Engineer: The binder covers a largely acidic surface of a bacterial protein implicated in iron transport, spanning one face of a helix, a strand and the adjoining loops. It is an antibody Fv.

The target is: MDDFDKDANKILEQLSHFFENFWADTDVDLFEDCLIVILPDGLQYLINKHGPTHQIWISSPFTGGHHFKQKQDTWIHTRTNEQLEHFLQHEKNNHAS

The starting design is: VH: EVQLVQSGRGLVRPGGSLRLSCAASGFTLSDYYMSWVRQGPGMGLEWVSTISVYEGSIYYVDSVKGRFTISRDNSKDTLFLHMTSLRAEDTAVYYCAKDLSKYTSGYGWDSWGQGTLVTVSS VL: DIVMTQSPSTLSASVGDRVTITCRASQSGNRKLAWYQQKPGKAPKLLMYKVSNLHTGVPSRFSGSGSGTEFTLTISSLQTDDFATYYCQKYQQGIYTFGPGTKVEIK

This is the structural model for those sequences.
Amino acid sequence: MDDFDKDANKILEQLSHFFENFWADTDVDLFEDCLIVILPDGLQYLINKHGPTHQIWISSPFTGGHHFKQKQDTWIHTRTNEQLEHFLQHEKNNHAS
Amino acid sequence: EVQLVQSGRGLVRPGGSLRLSCAASGFTLSDYYMSWVRQGPGMGLEWVSTISVYEGSIYYVDSVKGRFTISRDNSKDTLFLHMTSLRAEDTAVYYCAKDLSKYTSGYGWDSWGQGTLVTVSS
Amino acid sequence: DIVMTQSPSTLSASVGDRVTITCRASQSGNRKLAWYQQKPGKAPKLLMYKVSNLHTGVPSRFSGSGSGTEFTLTISSLQTDDFATYYCQKYQQGIYTFGPGTKVEIK
């Protein structure tokens, strides 16, 4: 297991806990290469490891596709430079109820 | 064909230590979240600890934090619970258990060991 | 942390009866709720997971339902093999919590 796989697995596990309280009755399943989140209205997040680019890819049902690369100890949005943690909090604040 | 065979029973004085083991067969231990669950005499079930498939992610019930350590040896398909600073209230049958689903947690435990009685008494 | 309660604590029933056991969570969360059956001297046996999914090999007379903070296990026609103690279990954010159990006894 290379350094990307180890770091990405850790992030996916942390994300699974973040999404568990996104909405009441949110369904969260972590698999080897991806995390699937089903909201109570049936909308879905898909978060996966993208090995070829060493990135974490997030498909938001609200805001579309987002790609994050590792920079030292943080994960940074490849287009906006937003930190992953800030992105997630914005997703929750804007779309969770 | 899926089996969890436990060993490491004991009678221990308060403040003592004990290591429980749980040998897995019929599945690859490293693919599953593994847990310890205990049941005191005449009592209900209490979750004790879980070790994830991902390195370093380990969870404990508050009452055992700092005293118990869950670990596994994936080359021998064996799960462990190292217990220290044992108290009378730790007296229970201890079960190891496998999560139903590969690579994830919280579905429920579909395979259980036979249980190991740990008695903490003066 | 989520606290789980169960009702009733003890239930007397006859073979053929419809039995319903209720489990309540102190707060809403995900749908990772499971049910177990336990007989004296034995390890628990998984019956249901994710509220309503019947585990492989469990008889179809068992069913689960619920949402939010209230969940039920129903046995549509009680059999002699079903006299046991039943536990619900909630998982959230790495933590598992069992209900205190419901003992189903012969009337």
């Amino acid at each position: 297991m290379d350094d990307f796989d180890k770091d990405a697995n850790k992030i996916l596990e942390q994300l699974s806990h973040f999404f568990e309280n996104f909405w009441a009755d949110t369904d969260v399943d972590l698999f080897e290469d991806c995390l699937i989140v089903i909201l109570p209205d049936g909308l879905q997040y898909l978060i996966n490891k993208h090995g070829p680019t060493h990135q974490i890819w997030i498909s938001s049902p609200f805001t579309g596709g987002h790609h994050f690369k590792q920079k030292q100890d943080t994960w940074i949005h490849t287009r906006t430079n937003e930190q992953l943690e800030h992105f997630l909090q914005h997703e929750k604040n804007n779309h969770a109820s | 064909e899926v089996q969890l065979v436990q060993s490491g029973r004991g009678l221990v004085r308060p403040g003592g230590s004990l290591r429980l083991s749980c040998a897995a067969s019929g599945f690859t231990l490293s693919d599953y979240y593994m847990s310890w669950v205990r049941q005191g005499p005449g009592m209900g079930l209490e979750w004790v600890s879980t070790i994830s498939v991902y390195e370093g992610s380990i969870y404990y019930v508050d009452s055992v934090k700092g005293r118990f350590t869950i670990s596994r040896d994936n080359s021998k398909d064996t799960l462990f619970l190292h217990m220290t600073s044992l108290r009378a209230e730790d007296t229970a049958v201890y079960y190891c258990a496998k999560d139903l689903s590969k690579y994830t947690s919280g579905y429920g435990w579909d395979s259980w060991g036979q249980g190991t009685l740990v008695t903490v008494s003066s | 942390d989520i606290v789980m309660t169960q009702s009733p604590s003890t239930l007397s029933a006859s073979v053929g009866d419809r039995v319903t056991i209720t489990c309540r969570a102190s707060q809403s969360g995900n749908r990772k709720l499971a049910w177990y059956q336990q007989k004296p001297g034995k390890a628990p046996k998984l019956l249901m997971y994710k509220v309503s999914n019947l585990h492989t090999g469990v008889p179809s007379r068992f069913s689960g339902s619920g949402s939010g903070t209230e969940f039920t296990l129903t046995i549509s026609s009680l059999q002699t093999d079903d006299f046991a103690t039943y536990y619900c279990q909630k998982y959230q954010q790495g933590i598992y919590t069992f209900g205190p159990g419901t003992k189903v006894e012969i009337k």

How do they meet?

Analyst: Every structure and binding outcome here is computed, not measured. Numbering is sequential along each chain; H: and L: mark the binder's heavy and light chains, and target residues have no prefix. H:Tyr33 and CDR-H2 gather around Glu13 on the helix, CDR-H3 reaches Asp29, Leu30 and Glu32, and the light chain contacts residues from His17 to Asp29.

Engineer: What does L:Q93Y do in CDR-L3?

Analyst: It is predicted to be neutral, so the starting design remains the running best. Glutamine contacts His17, Glu20 and Asn21, whereas tyrosine concentrates on Asn21. Elsewhere, H:Glu55 gains packing against Lys10 and L:Lys32 loses its hydrogen bond to Val28, so the changes may cancel.

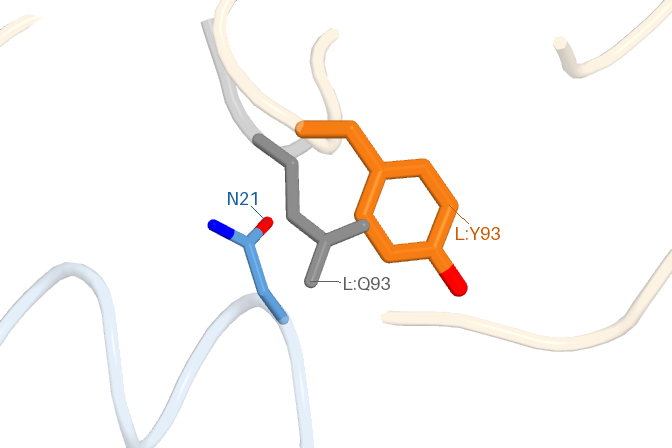
L:Q93Y beside Asn21, with the old binder overlaid on the new pose, the old side chain gray, the new one orange and the target residue blue. The close-ups each come from a single predicted structure, whose polar contacts are dashed; the description keeps to bonds found in a majority of the models.

Engineer: And H:S101R, in CDR-H3?

Analyst: That is a predicted gain and becomes the running best. Serine has no steady target contact, while arginine lies against Phe31, probably because it is long enough to reach. L:Tyr91 also picks up packing with Glu20.

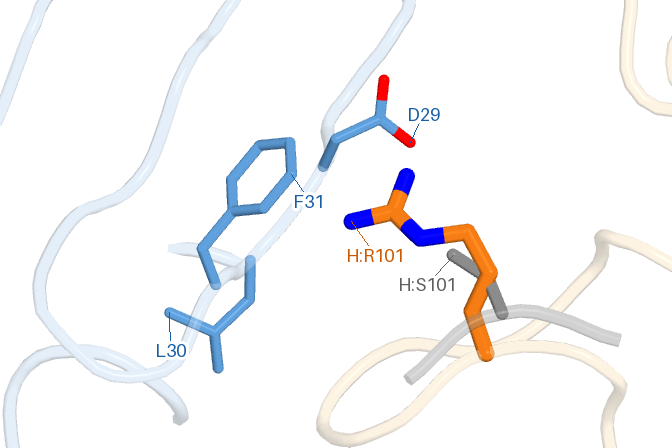
H:S101R with Asp29, Leu30 and Phe31.

Engineer: What about L:K32Y in CDR-L1?

Analyst: It is predicted to bind worse. Tyrosine keeps lysine's hydrogen bond to the Val28 backbone but cannot form its salt bridge with Asp29. Positive charge appears to matter beside this acidic strand.

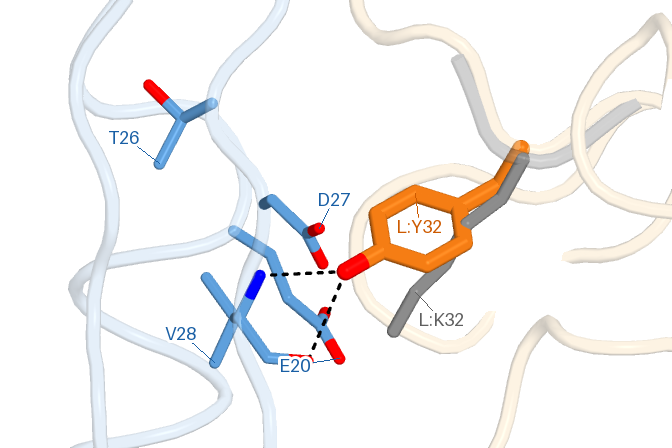
L:K32Y with Glu20, Thr26, Asp27 and Val28.

Engineer: How does H:Y103R fare in CDR-H3?

Analyst: It brings a large predicted loss. Tyrosine rests against Leu30, Phe31 and Glu32. Arginine hydrogen-bonds to the backbone there, but gives up the packing with Leu30 and Phe31 and approaches Lys49, which may repel it. CDR-H2 also loses backbone hydrogen bonds to Glu13.

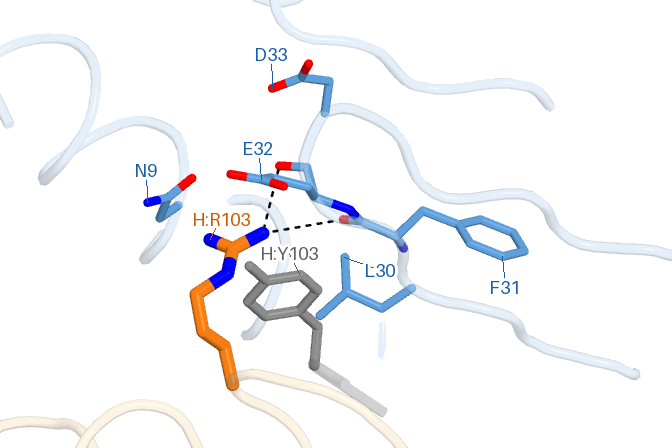
H:Y103R with Asn9, Leu30, Phe31 and Glu32.

Engineer: What happens with H:S52H in CDR-H2?

Analyst: This is computed to be strongly unfavorable. Both residues hydrogen-bond to Glu13, but with histidine the pose shifts, and the backbones of H:Val53 and H:Tyr54 let go of that glutamate. The ring may be too bulky for a loop fitted so closely around it.

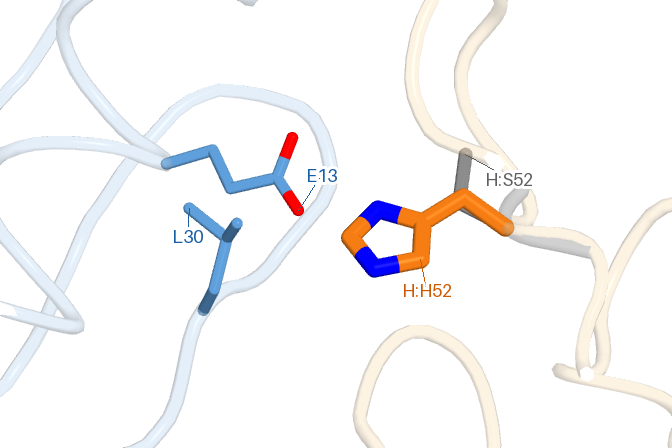
H:S52H with Glu13 and Leu30.

Engineer: And H:K102R in CDR-H3?

Analyst: The step is predicted to be deleterious. Lysine only brushes Leu30, while arginine forms a salt bridge with Glu32, and H:Tyr54 gains a hydrogen bond to Asn9. These contacts do not explain the loss.

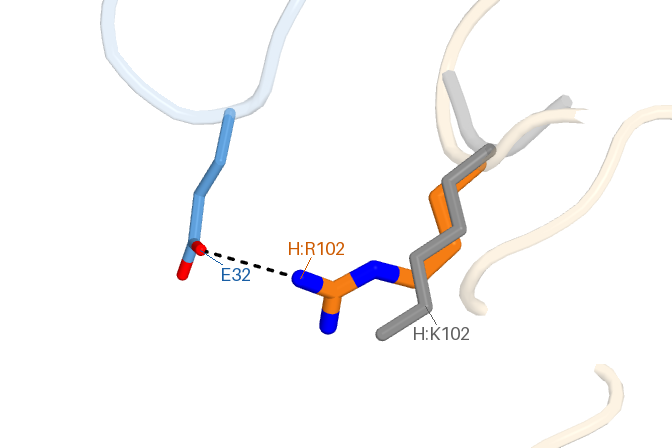
H:K102R beside Glu32.

Engineer: What does H:Y33S do in CDR-H1?

Analyst: Binding is predicted to be worse. Tyrosine packs against and hydrogen-bonds to both Glu13 and His17. Serine, apparently too short, holds neither, and the binder shifts, losing CDR-H2 backbone bonds to Glu13.

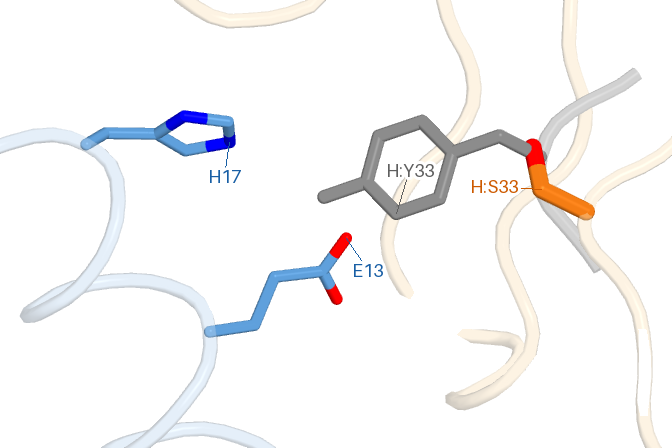
H:Y33S with Glu13 and His17.

Engineer: How about L:K32F?

Analyst: That is a large predicted loss. Phenylalanine settles against Glu20 in an altered pose, with neither the Asp29 salt bridge nor the Val28 hydrogen bond. Tyrosine keeps the latter and costs less, which suggests that both of lysine's polar contacts contribute.

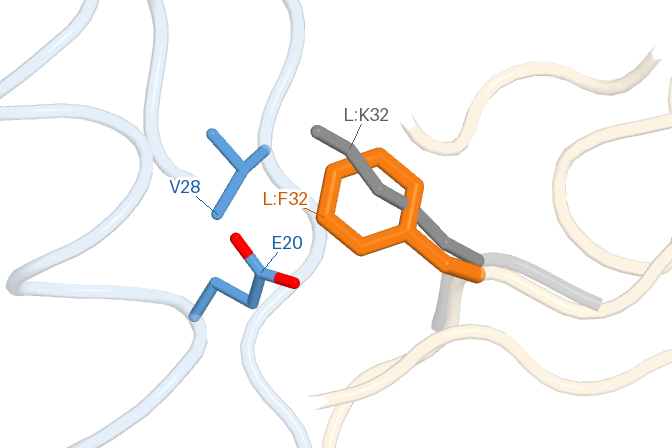
L:K32F with Glu20 and Val28.

Engineer: What comes of H:S57I in CDR-H2?

Analyst: It is computed to be favorable and joins H:S101R in the running best. Serine at this point only grazes His17, while isoleucine packs against both Glu13 and His17. That fuller cover of the helix seems to outweigh the contacts H:Glu55 loses with Glu13 and Gln14.

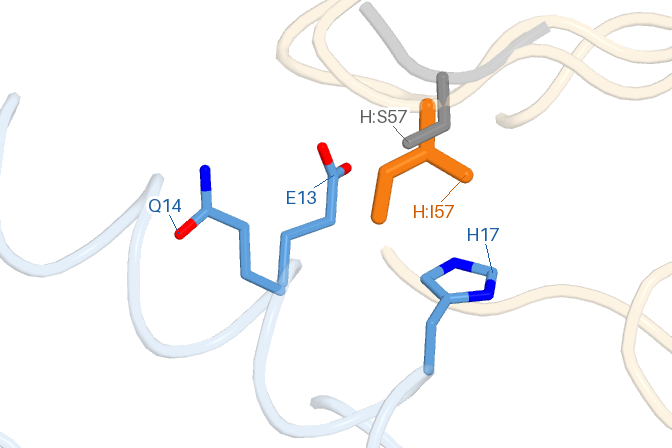
H:S57I with Glu13, Gln14 and His17.

Engineer: And H:Y103S?

Analyst: This substitution is predicted to bind worse. Tyrosine's packing across Leu30, Phe31 and Glu32 shrinks to a glancing contact with Leu30. Together with the arginine result, this suggests that the patch suits a broad, uncharged ring.

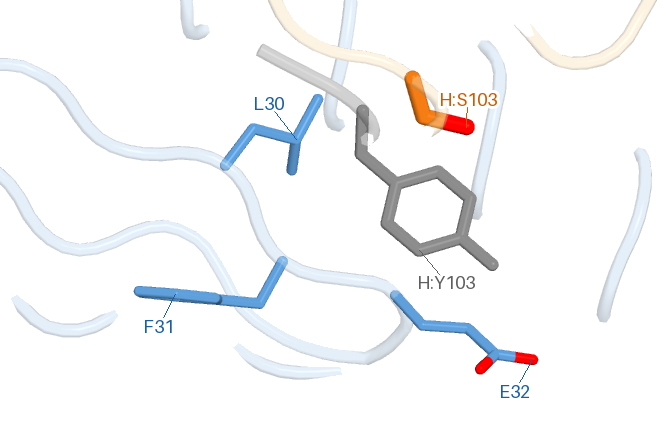
H:Y103S with Leu30, Phe31 and Glu32.

Engineer: What about H:Y107K, also in CDR-H3?

Analyst: It is predicted to be strongly deleterious. Tyrosine hydrogen-bonds to Asp29 and rests against it. Lysine might seem a natural partner for aspartate, but the variant cannot be placed reliably on the target, so its contacts are unknown.

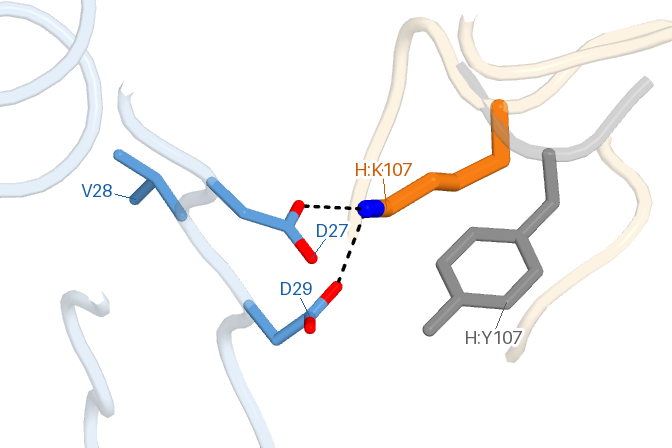
H:Y107K with Asp27, Val28 and Asp29.

Engineer: How does H:I57M compare?

Analyst: It is predicted to bind far worse. Isoleucine's packing with Glu13 and His17 gives way to a faint touch on Glu13, and L:Lys32 loses its Asp29 salt bridge. Hydrophobicity alone seems insufficient; isoleucine's compact, branched shape probably fits better than a flexible chain.

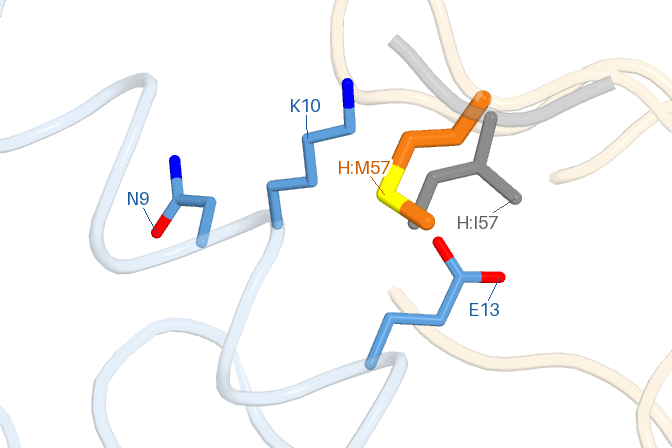
H:I57M with Asn9, Lys10 and Glu13.

Engineer: What does L:I95R do in CDR-L3?

Analyst: It is predicted to be beneficial and is carried into the running best. Neither residue contacts the target steadily. Elsewhere, H:Glu55 recovers its backbone bond to Glu13, and L:Gln92 loses a hydrogen bond to Ala24. Added positive charge may suit the acidic target, but no direct contact explains the gain.

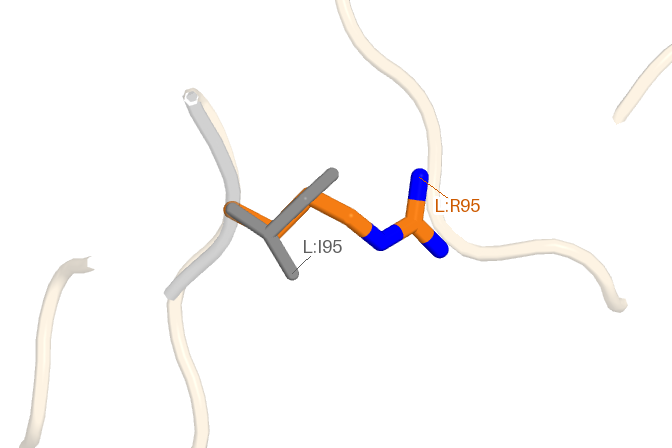
L:I95R, with no target residue near enough to draw.

Engineer: And H:G56D in CDR-H2?

Analyst: That step is computed to be unfavorable. Glycine hardly meets Glu13, while aspartate forms a salt bridge with Lys10. However, the pose moves, and H:Ser52 and H:Val53 lose their bonds to Glu13. The loop may need glycine's backbone freedom to wrap that residue.

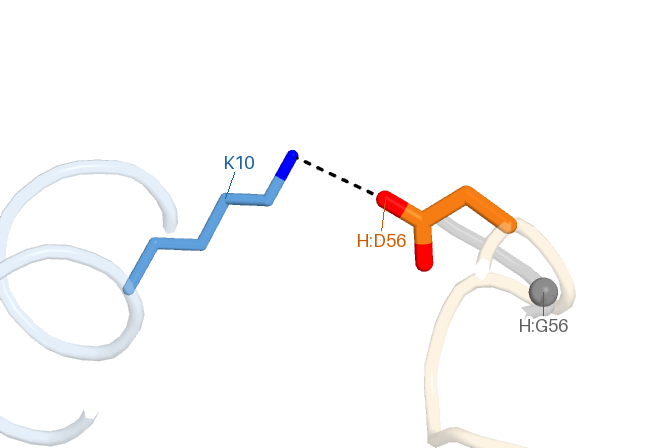
H:G56D beside Lys10.

Engineer: What about H:V53T in the same loop?

Analyst: The result is a predicted loss. Valine bonds to Glu13 through its backbone. Threonine does so through its side chain, but H:Ser52 and H:Tyr54 lose their own bonds to Glu13, so the new hydroxyl seems to disrupt the network.

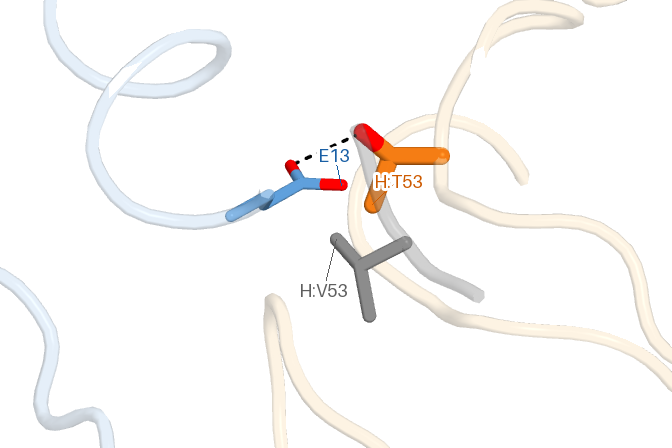
H:V53T beside Glu13.

Engineer: How does L:Q92D fare in CDR-L3?

Analyst: It is computed to be highly unfavorable. Glutamine only skims Ala24, whereas aspartate puts a negative charge near Glu20. Repulsion plausibly drives the accompanying shift in pose, in which heavy-chain hydrogen bonds to Glu13 and His17 break.

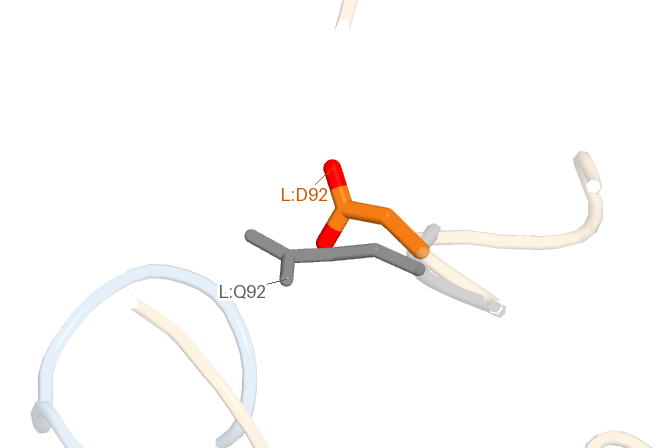
L:Q92D, with no target residue within drawing range.

Engineer: And its neighbor, L:Y91K?

Analyst: Binding is predicted to be much worse. Tyrosine hydrogen-bonds to Glu20 and packs against it. Lysine offers a salt bridge instead, and L:Gln93 loses its packing with Ala24. Charge pairing apparently cannot replace the ring and hydroxyl here.

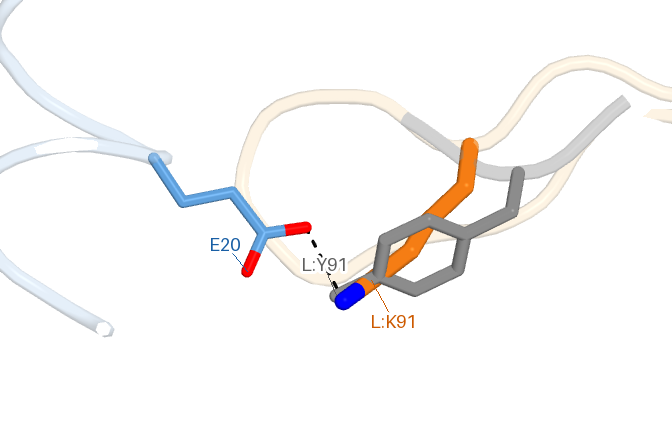
L:Y91K beside Glu20.

Engineer: Which design is best overall?

Analyst: H:S101R+H:S57I+L:I95R, which is predicted to bind far better than the start, with moderate confidence in the modelled interface.

Its sequence is: VH: EVQLVQSGRGLVRPGGSLRLSCAASGFTLSDYYMSWVRQGPGMGLEWVSTISVYEGIIYYVDSVKGRFTISRDNSKDTLFLHMTSLRAEDTAVYYCAKDLRKYTSGYGWDSWGQGTLVTVSS VL: DIVMTQSPSTLSASVGDRVTITCRASQSGNRKLAWYQQKPGKAPKLLMYKVSNLHTGVPSRFSGSGSGTEFTLTISSLQTDDFATYYCQKYQQGRYTFGPGTKVEIK

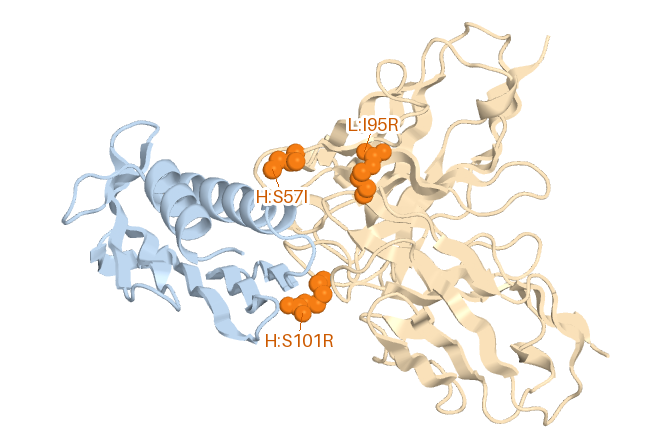
The whole final complex, with the target pale blue, the binder pale orange and the side chains of H:S101R+H:S57I+L:I95R as orange spheres.

Engineer: What does this target want from a binder?

Analyst: On the helix, the predictions favor holding Glu13 with a small H:Ser52 and the backbone from H:Val53 to H:Glu55, with H:Gly56 left in place. His17 is best covered by H:Tyr33, H:Tyr59 and a branched H:Ile57, and Glu20 by L:Tyr91. Along the strand and following loop, they favor aromatic H:Tyr103 and H:Tyr107, a long H:Arg101 against Phe31, and a positive L:Lys32 serving both Val28 and Asp29. L:Arg95 is favored without a steady contact.

They disfavor shrinking the contact tyrosines or trading them for positive residues, putting an acid near Glu20, and disturbing the loop around Glu13. Even on this charged surface, a new salt bridge is no assurance of a predicted gain.